Engineer: What is the target, and where is the site?

Analyst: It is a nucleoside 2-deoxyribosyltransferase from Selenomonadaceae, possibly just one domain. The site spans strands, loops and helices, mixing charged and hydrophobic side chains. Every structure here, and every gain, loss or tie, is computed rather than measured.

Engineer: The target sequence is EHVGDLSLSTIEDKGDKAIYEQDTAWLRECDVVVAECTQVSLGVGYELAYAEAHNKEVHIFYRPNETQLSAMLSGNEYFKIHRYNSEDELLELVKKMWG

The starting antibody Fv, numbered sequentially along each chain, is VH: EVQLQESGPSLVKPSQTLSLTCSVTGDSITSDDWSWIRKFPGNKLEYMGYIGGKGNTYYHPSLKSRISITRDTSKNQYYLQLNSVTTEDTATYYCARGSLDYWGQGTSVTVSS VL: DIVLTQSPATLSVTPGDSVSLSCRASQSIDIFLHWYQQKSHESPRLLIKYTDDLESGIPSRFSGSGSGTDFTLSINSVETEDFGMYFCQQDDDLPYTFGGGTKLEIK

This is the structural model for those sequences.
């Protein structure tokens, strides 16, 4: 059982800084980043830029029948942008590409 | 079963506006995106654009200044309007569901004086 | 725009022959390549989606393969109803584009 440093943390120590450091470390370890961006958040937008800055292959999926993708994503030729129409189709595509 | 049917004039004069209707049955136009494609003489196919289920649109950059895709959800129809046509717009026009799995029968449009 | 180049332009065969049609993309399109058949006076008919997924109702003699930039449609033992035009189409990037087609005709 490894409970060491986690037991020393306060709620404040696990706040925004810890989340940021863990998420960016995870991104640096990936070879490929996949994001669903029909309703993209600021955090996801930042993570996509971070992934690009670290030369990760980035795939973006969105539903064109629900939204027009942000120009900050669709205008960036680095991103591989894919449309899909249903959740079942997305799951099938992800399995086919990386399953 | 999803069915699409194009309708509109078969002859349009240069500088006029081409207006076509796609009537959809067997699916709601709000549950997918819906496309217009045309086939020129010589078998060249061109993707023209789509209208999504929320009314959002995409247009091919070469057509963006003169194309409009609209819809009427109460009639389950969507429309193509292409302004300022020339003889180079002579083609068979198809409507299709967004994944291009269901196509209309196509309507031949000639642009000629 | 992503250019899809189909070869050969025309393929003349006898029913019963097995054939392969090529589609090459000007850049990687991953798996996002689809195949259509169009017979005279008909609309395009989807045969294969996402490189190798056979559409419902399409005979199993049709198959697809490839990835990235090089894709193949295979027809095992061509039947008389298979003659017509074949197009590849990509939806990896907008604008979506089609290949110039391969005409499959009787020898």
């Amino acid at each position: 059982e490894h409970v060491g440093d986690l037991s020393l943390s306060t709620i404040e120590d696990k706040g925004d800084k810890a989340i940021y450091e863990q998420d960016t470390a995870w991104l640096r370890e990936c070879d490929v980043v996949v994001a669903e961006c029909t309703q993209v958040s600021l955090g996801v937008g930042y993570e996509l830029a971070y992934a690009e800055a670290h030369n990760k292959e980035v795939h973006i999926f969105y539903r064109p029948n629900e939204t027009q993708l942000s120009a900050m994503l669709s205008g960036n030729e680095y991103f591989k942008i894919h449309r899909y129409n249903s959740e079942d189709e997305l799951l099938e595509l992800v399995k086919k590409m990386w399953g | 079963e999803v069915q699409l049917q194009e309708s509109g004039p078969s002859l349009v004069k240069p500088s006029q506006t081409l207006s076509l209707t796609c009537s959809v049955t067997g699916d709601s136009i709000t549950s997918d995106d819906w496309s217009w494609i045309r086939k020129f003489p010589g078998n060249k196919l061109e993707y023209m654009g789509y209208i999504g289920g929320k009314g959002n649109t995409y247009y091919h950059p070469s057509l963006k200044s003169r194309i409009s895709i609209t819809r009427d959800t109460s009639k389950n129809q969507y429309y193509l309007q292409l302004n300022s046509v020339t003889t180079e717009d002579t083609a068979t026009y198809y409507c299709a569901r967004g994944s291009l799995d269901y196509w209309g029968q196509g309507t031949s449009v000639t642009v000629s004086s | 725009d992503i250019v899809l180049t189909q070869s050969p332009a025309t393929l003349s065969v006898t029913p019963g022959d097995s054939v392969s049609l090529s589609c090459r993309a000007s850049q990687s399109i991953d798996i996002f390549l689809h195949w259509y058949q169009q017979k005279s006076h008909e609309s395009p008919r989807l045969l294969i989606k996402y490189t190798d997924d056979l559409e419902s109702g399409i005979p199993s003699r049709f198959s697809g393969s490839g990835s990235g930039t090089d894709f193949t449609l295979s027809i095992n033992s061509v039947e008389t109803e298979d003659f017509g035009m074949y197009f590849c189409q990509q939806d990896d990037d907008l604008p979506y584009t089609f290949g110039g087609g391969t005409k499959l005709e009787i020898k």

Explain briefly how VH Y58R+VH S99D+VL D92Y changes binding.

Analyst: It boosts predicted binding and becomes the reference. VH Tyr58 has no lasting contact, whereas arginine hydrogen-bonds to the backbone of target Ser74, Asn76 and Phe79. VH Asp99 turns serine's glancing contact with target Arg83 into a salt bridge. VL Asp92 only grazes target His82, while tyrosine hydrogen-bonds to Glu57 and rests against His59 and Lys80. The pose also shifts, so no single mutation gets the credit.

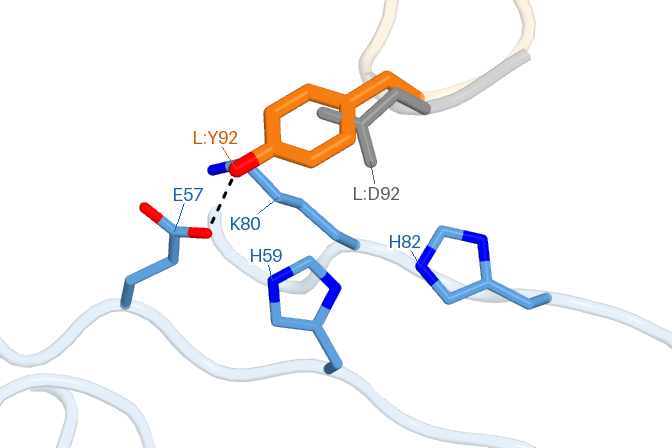
VL D92Y near target Glu57, His59, Lys80 and His82, with the old side chain overlaid in gray, the new one orange and target residues blue. Throughout, dashed lines are the polar contacts of just the one model drawn; the text goes by what most predictions agree on, which may be fewer bonds.

Engineer: Can VH G55Y+VH R58T+VL D93E out-bind the reference?

Analyst: No, it is predicted to fall short. VH Thr58 loses arginine's backbone hydrogen bonds, a plausible cause. VH Tyr55 finds no stable partner, and VL Glu93 keeps aspartate's salt bridge to target Lys80.

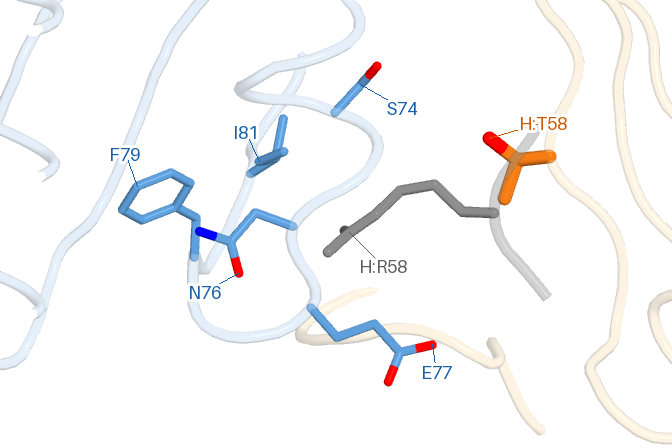
VH R58T near target Ser74, Asn76 and Phe79.

Engineer: Does VL D52E leave affinity intact?

Analyst: No, predicted affinity drops sharply. In CDR-L2, Asp52 forms a salt bridge with target Lys96, but the variant cannot be placed reliably. Charge is unchanged, so length may matter.

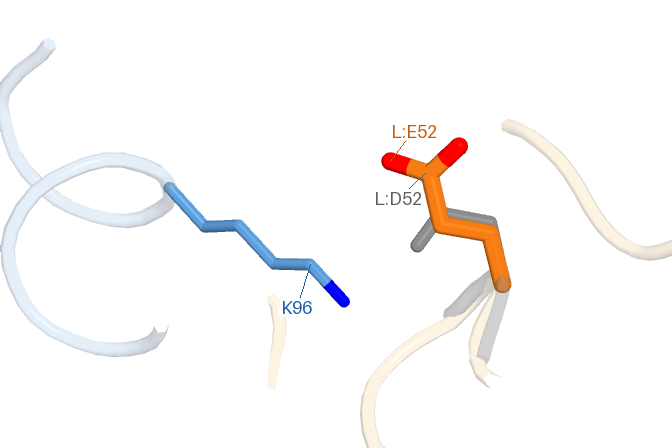
VL D52E overlaid on the reference pose, beside target Lys96.

Engineer: How does VH D32R+VL Y50T+VL Y92W change binding?

Analyst: It erodes predicted binding. Reversing the charge at VH 32 removes a salt bridge to target Arg83. VL Trp92 still lies against target His59 and Lys80 but lacks the hydroxyl that bonds to Glu57, while VL Thr50 preserves tyrosine's contacts. Either loss could contribute.

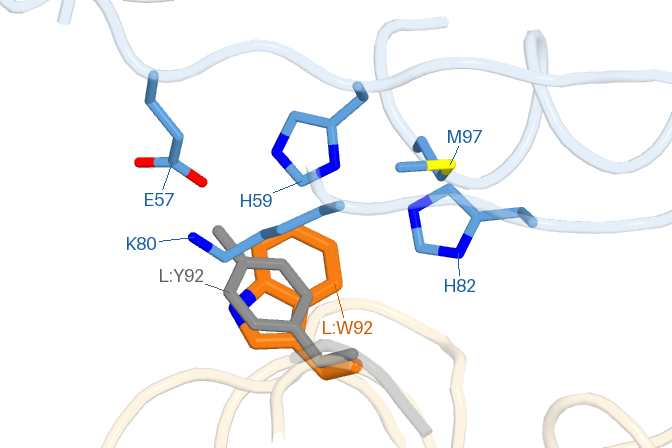
VL Y92W near target Glu57, His59 and Lys80.

Engineer: Can VH D33E out-bind the reference?

Analyst: Yes, it is predicted to, and it carries forward. This CDR-H1 residue keeps its bonds to target Tyr62 and Arg83 and now reaches Pro64. The extra length apparently helps, although VH Arg58 loses some contacts.

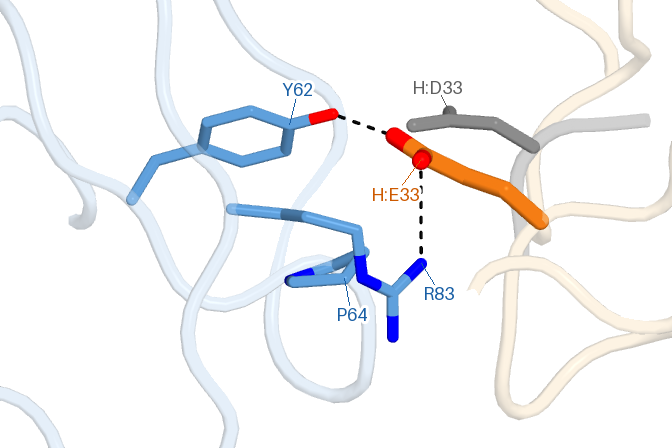
VH D33E near target Tyr62, Pro64 and Arg83.

Engineer: Does VL I31A leave affinity intact?

Analyst: No, predicted affinity actually increases, making this the reference. In CDR-L1, alanine gives up isoleucine's contact with target Leu93 but still meets Lys96 and Met97. Less bulk may let the Fv settle differently: VH Asn56 gains a hydrogen bond to target Tyr62, while VH Glu33 loses its salt bridge to Arg83.

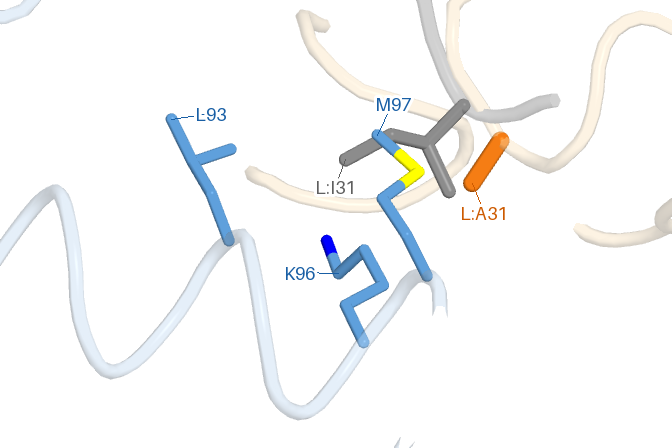
VL I31A near target Leu93, Lys96 and Met97.

Engineer: What does VH D32E do to binding?

Analyst: It erodes predicted binding severely. Either acid forms a salt bridge with target Arg83, and VH Glu33 even regains its own, so the contacts do not explain the drop.

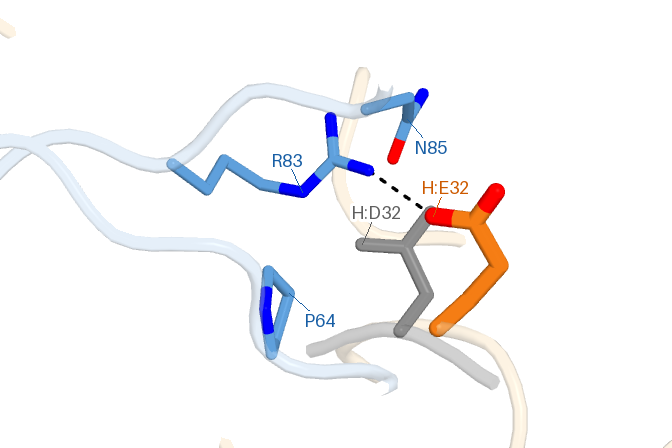
VH D32E near target Pro64, Arg83 and Asn85.

Engineer: Can VH E33D+VH N56Y+VL Y92D beat the reference?

Analyst: No, it falls far short in the prediction. VH Asp33 bridges to target Arg83 but loses Tyr62 and Pro64. VL Asp92 trades target Glu57 and His59 for a salt bridge to Lys80, while VH Tyr56 keeps asparagine's partners. The new salt bridges seem not to repay the losses.

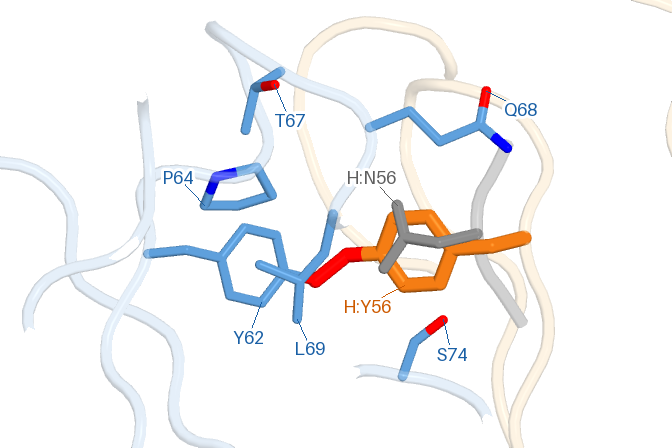
VH N56Y near target Tyr62 and Gln68.

Engineer: Is affinity intact after VH Y50A?

Analyst: No, computed affinity drops steeply. This CDR-H2 tyrosine only brushes target Tyr62 and Ile81, yet with alanine both VH Glu33 and VH Asn56 lose their hydrogen bonds to Tyr62. The ring probably supports its neighbours.

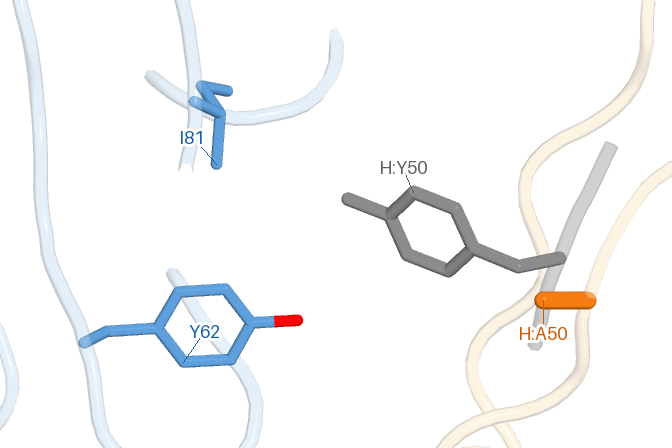
VH Y50A near target Tyr62 and Ile81.

Engineer: Explain how VH N56L changes binding.

Analyst: It greatly weakens predicted binding. Leucine contacts target Gln68 and Ala71, and CDR-H2 gains backbone hydrogen bonds to Gln68. But its side chain cannot replace asparagine's hydrogen bond to target Tyr62, and VH Arg58 loses its bond to Phe79. Those losses may outweigh the gains.

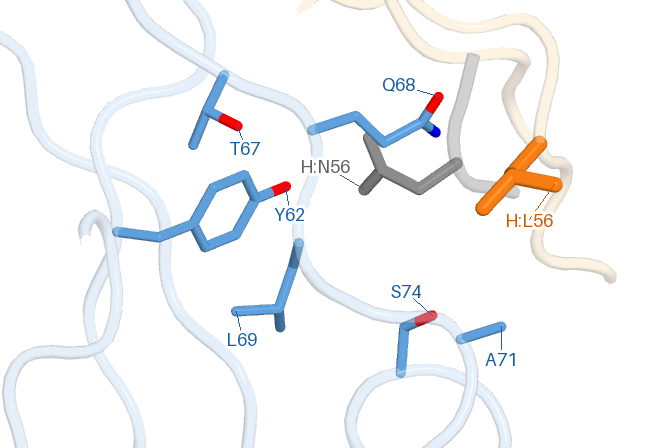
VH N56L near target Tyr62, Gln68 and Ala71.

Engineer: Can VH S31Q out-bind the reference?

Analyst: No, it is a predicted tie, so serine stays. Both residues merely skim target Asn65, suggesting a peripheral position.

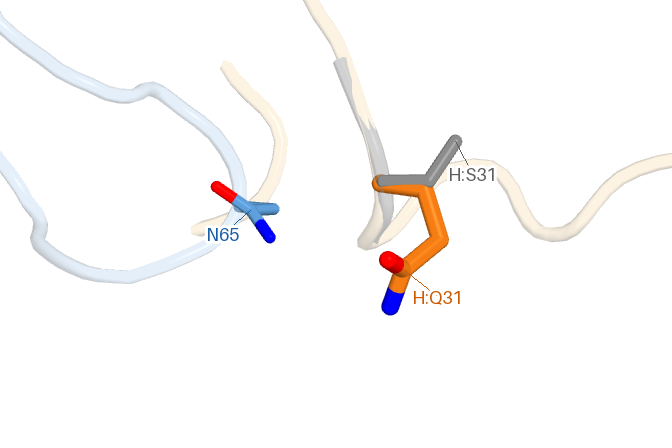
VH S31Q beside target Asn65.

Engineer: Does VH R58L preserve affinity?

Analyst: No, predicted affinity falls a long way. Leucine loses arginine's hydrogen bonds to the backbone of target Ser74, Asn76 and Phe79, and its contact with Ile81. This isolated mutation suggests the loop there wants a long hydrogen-bond donor.

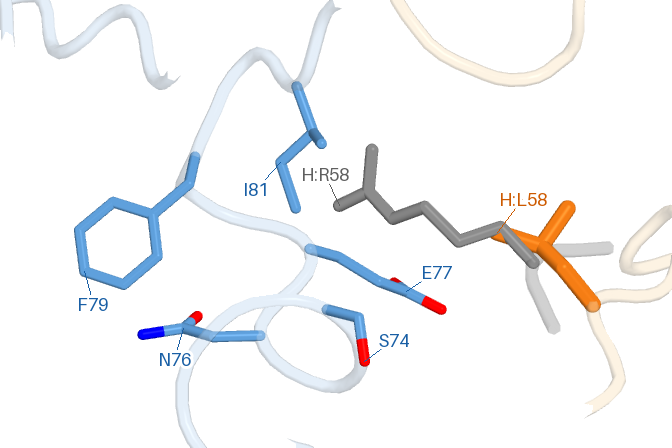
VH R58L near target Ser74, Asn76, Phe79 and Ile81.

Engineer: How does VH G53N+VH R58K+VL F32V affect binding?

Analyst: It badly erodes predicted binding, leaving no dependable pose. In the reference, VH Gly53 sits near target Pro64, and VL Phe32 lies against target His82, Met97 and Trp98. Asparagine adds bulk, valine removes a ring, and lysine lacks arginine's branched donor group, so any could be responsible.

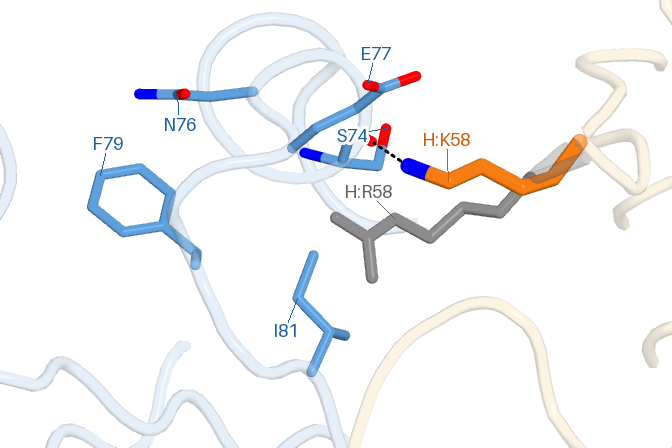
VH R58K near target Ser74, Asn76 and Phe79.

Engineer: Can VH E33V+VH Y50K+VL Y92S outdo the reference?

Analyst: No, it is predicted to fall far short, and its placement is uncertain. It removes the VH acid that bonds to target Tyr62, the neighbouring VH ring, and the VL ring that reaches target Glu57. Their effects cannot be separated.

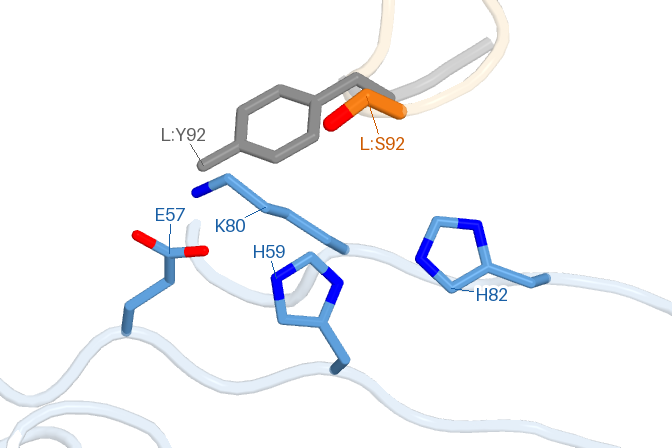
VL Y92S overlaid on the reference pose, near target Glu57, His59 and Lys80.

Engineer: Does VL F32Y+VL Y50G+VL D52E leave affinity intact?

Analyst: No, predicted affinity plunges, with no trustworthy pose. Tyr32 adds a hydroxyl where phenylalanine meets target Met97 and Trp98, and Gly50 removes a ring lying against target Leu93 and Met97. D52E is already damaging alone, so this step says little about the others.

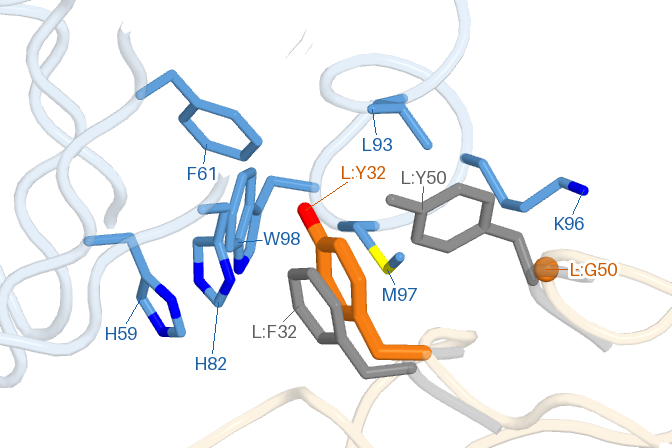
VL F32Y+VL Y50G overlaid on the reference pose, near target Leu93, Met97 and Trp98.

Engineer: Explain what VH D99K does to binding.

Analyst: It erodes predicted binding heavily, and no reliable complex emerges. In CDR-H3, Asp99 forms a salt bridge with target Arg83, and lysine probably replaces that attraction with repulsion.

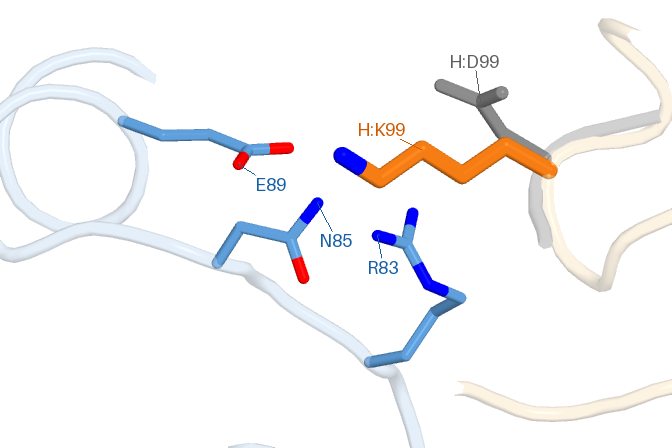
VH D99K overlaid on the reference pose, near target Arg83, Asn85 and Glu89.

Engineer: Can VH D32F+VH N56T+VL D52E out-bind the reference?

Analyst: No, it is predicted to fall far short. VH Phe32 swaps the salt bridge to target Arg83 for packing against Pro64, Arg83 and Asn85. VH Thr56 hydrogen-bonds to the backbone of target Leu69 instead of Tyr62. VL Glu52 retains the bridge to target Lys96 here, but its poor showing alone keeps it a suspect.

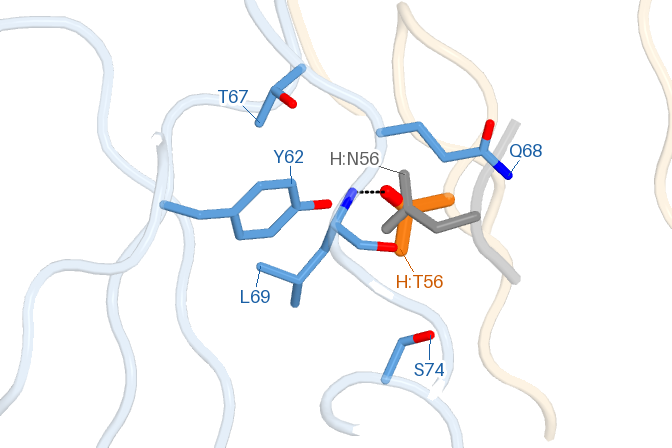
VH N56T near target Tyr62, Gln68 and Leu69.

Engineer: Which design is best overall?

Analyst: The one carrying VH D33E+VH Y58R+VH S99D+VL I31A+VL D92Y. Its interface is confidently modelled, and it is predicted to bind far better than the start.

Its sequence is VH: EVQLQESGPSLVKPSQTLSLTCSVTGDSITSDEWSWIRKFPGNKLEYMGYIGGKGNTRYHPSLKSRISITRDTSKNQYYLQLNSVTTEDTATYYCARGDLDYWGQGTSVTVSS VL: DIVLTQSPATLSVTPGDSVSLSCRASQSIDAFLHWYQQKSHESPRLLIKYTDDLESGIPSRFSGSGSGTDFTLSINSVETEDFGMYFCQQDYDLPYTFGGGTKLEIK

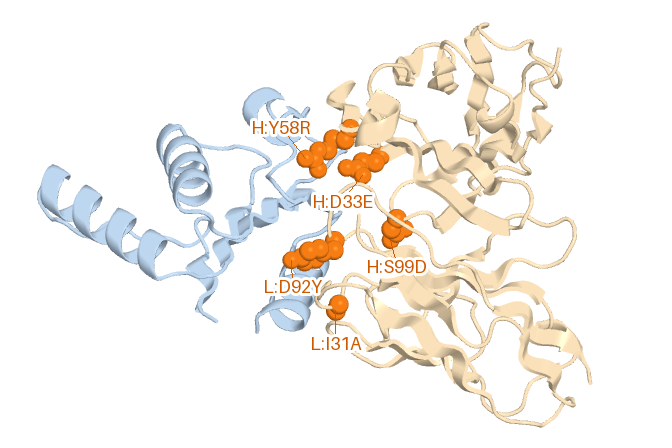
The final complex, with the target pale blue, the binder pale orange and side chains that differ from the start as orange spheres.

Engineer: What does this target want from a binder?

Analyst: The predictions favor aspartates at VH 32 and 99 facing target Arg83, and at VL 52 facing target Lys96. Around target Tyr62, they favor VH Glu33 and Asn56, with VH Tyr50 as likely support. VH 58 prefers arginine for the backbone of target Ser74, Asn76 and Phe79. Near target Met97, they favor a small VL Ala31 beside VL Phe32 and Tyr50, while VL Tyr92 reaches target Glu57, though those VL rings are never changed alone.

They disfavor positive charge facing target Arg83, leucine at VH 56 or 58, and trimming VH Tyr50. Nor are the acids interchangeable: glutamate improves predicted binding at VH 33 but sharply reduces it at VH 32 and VL 52.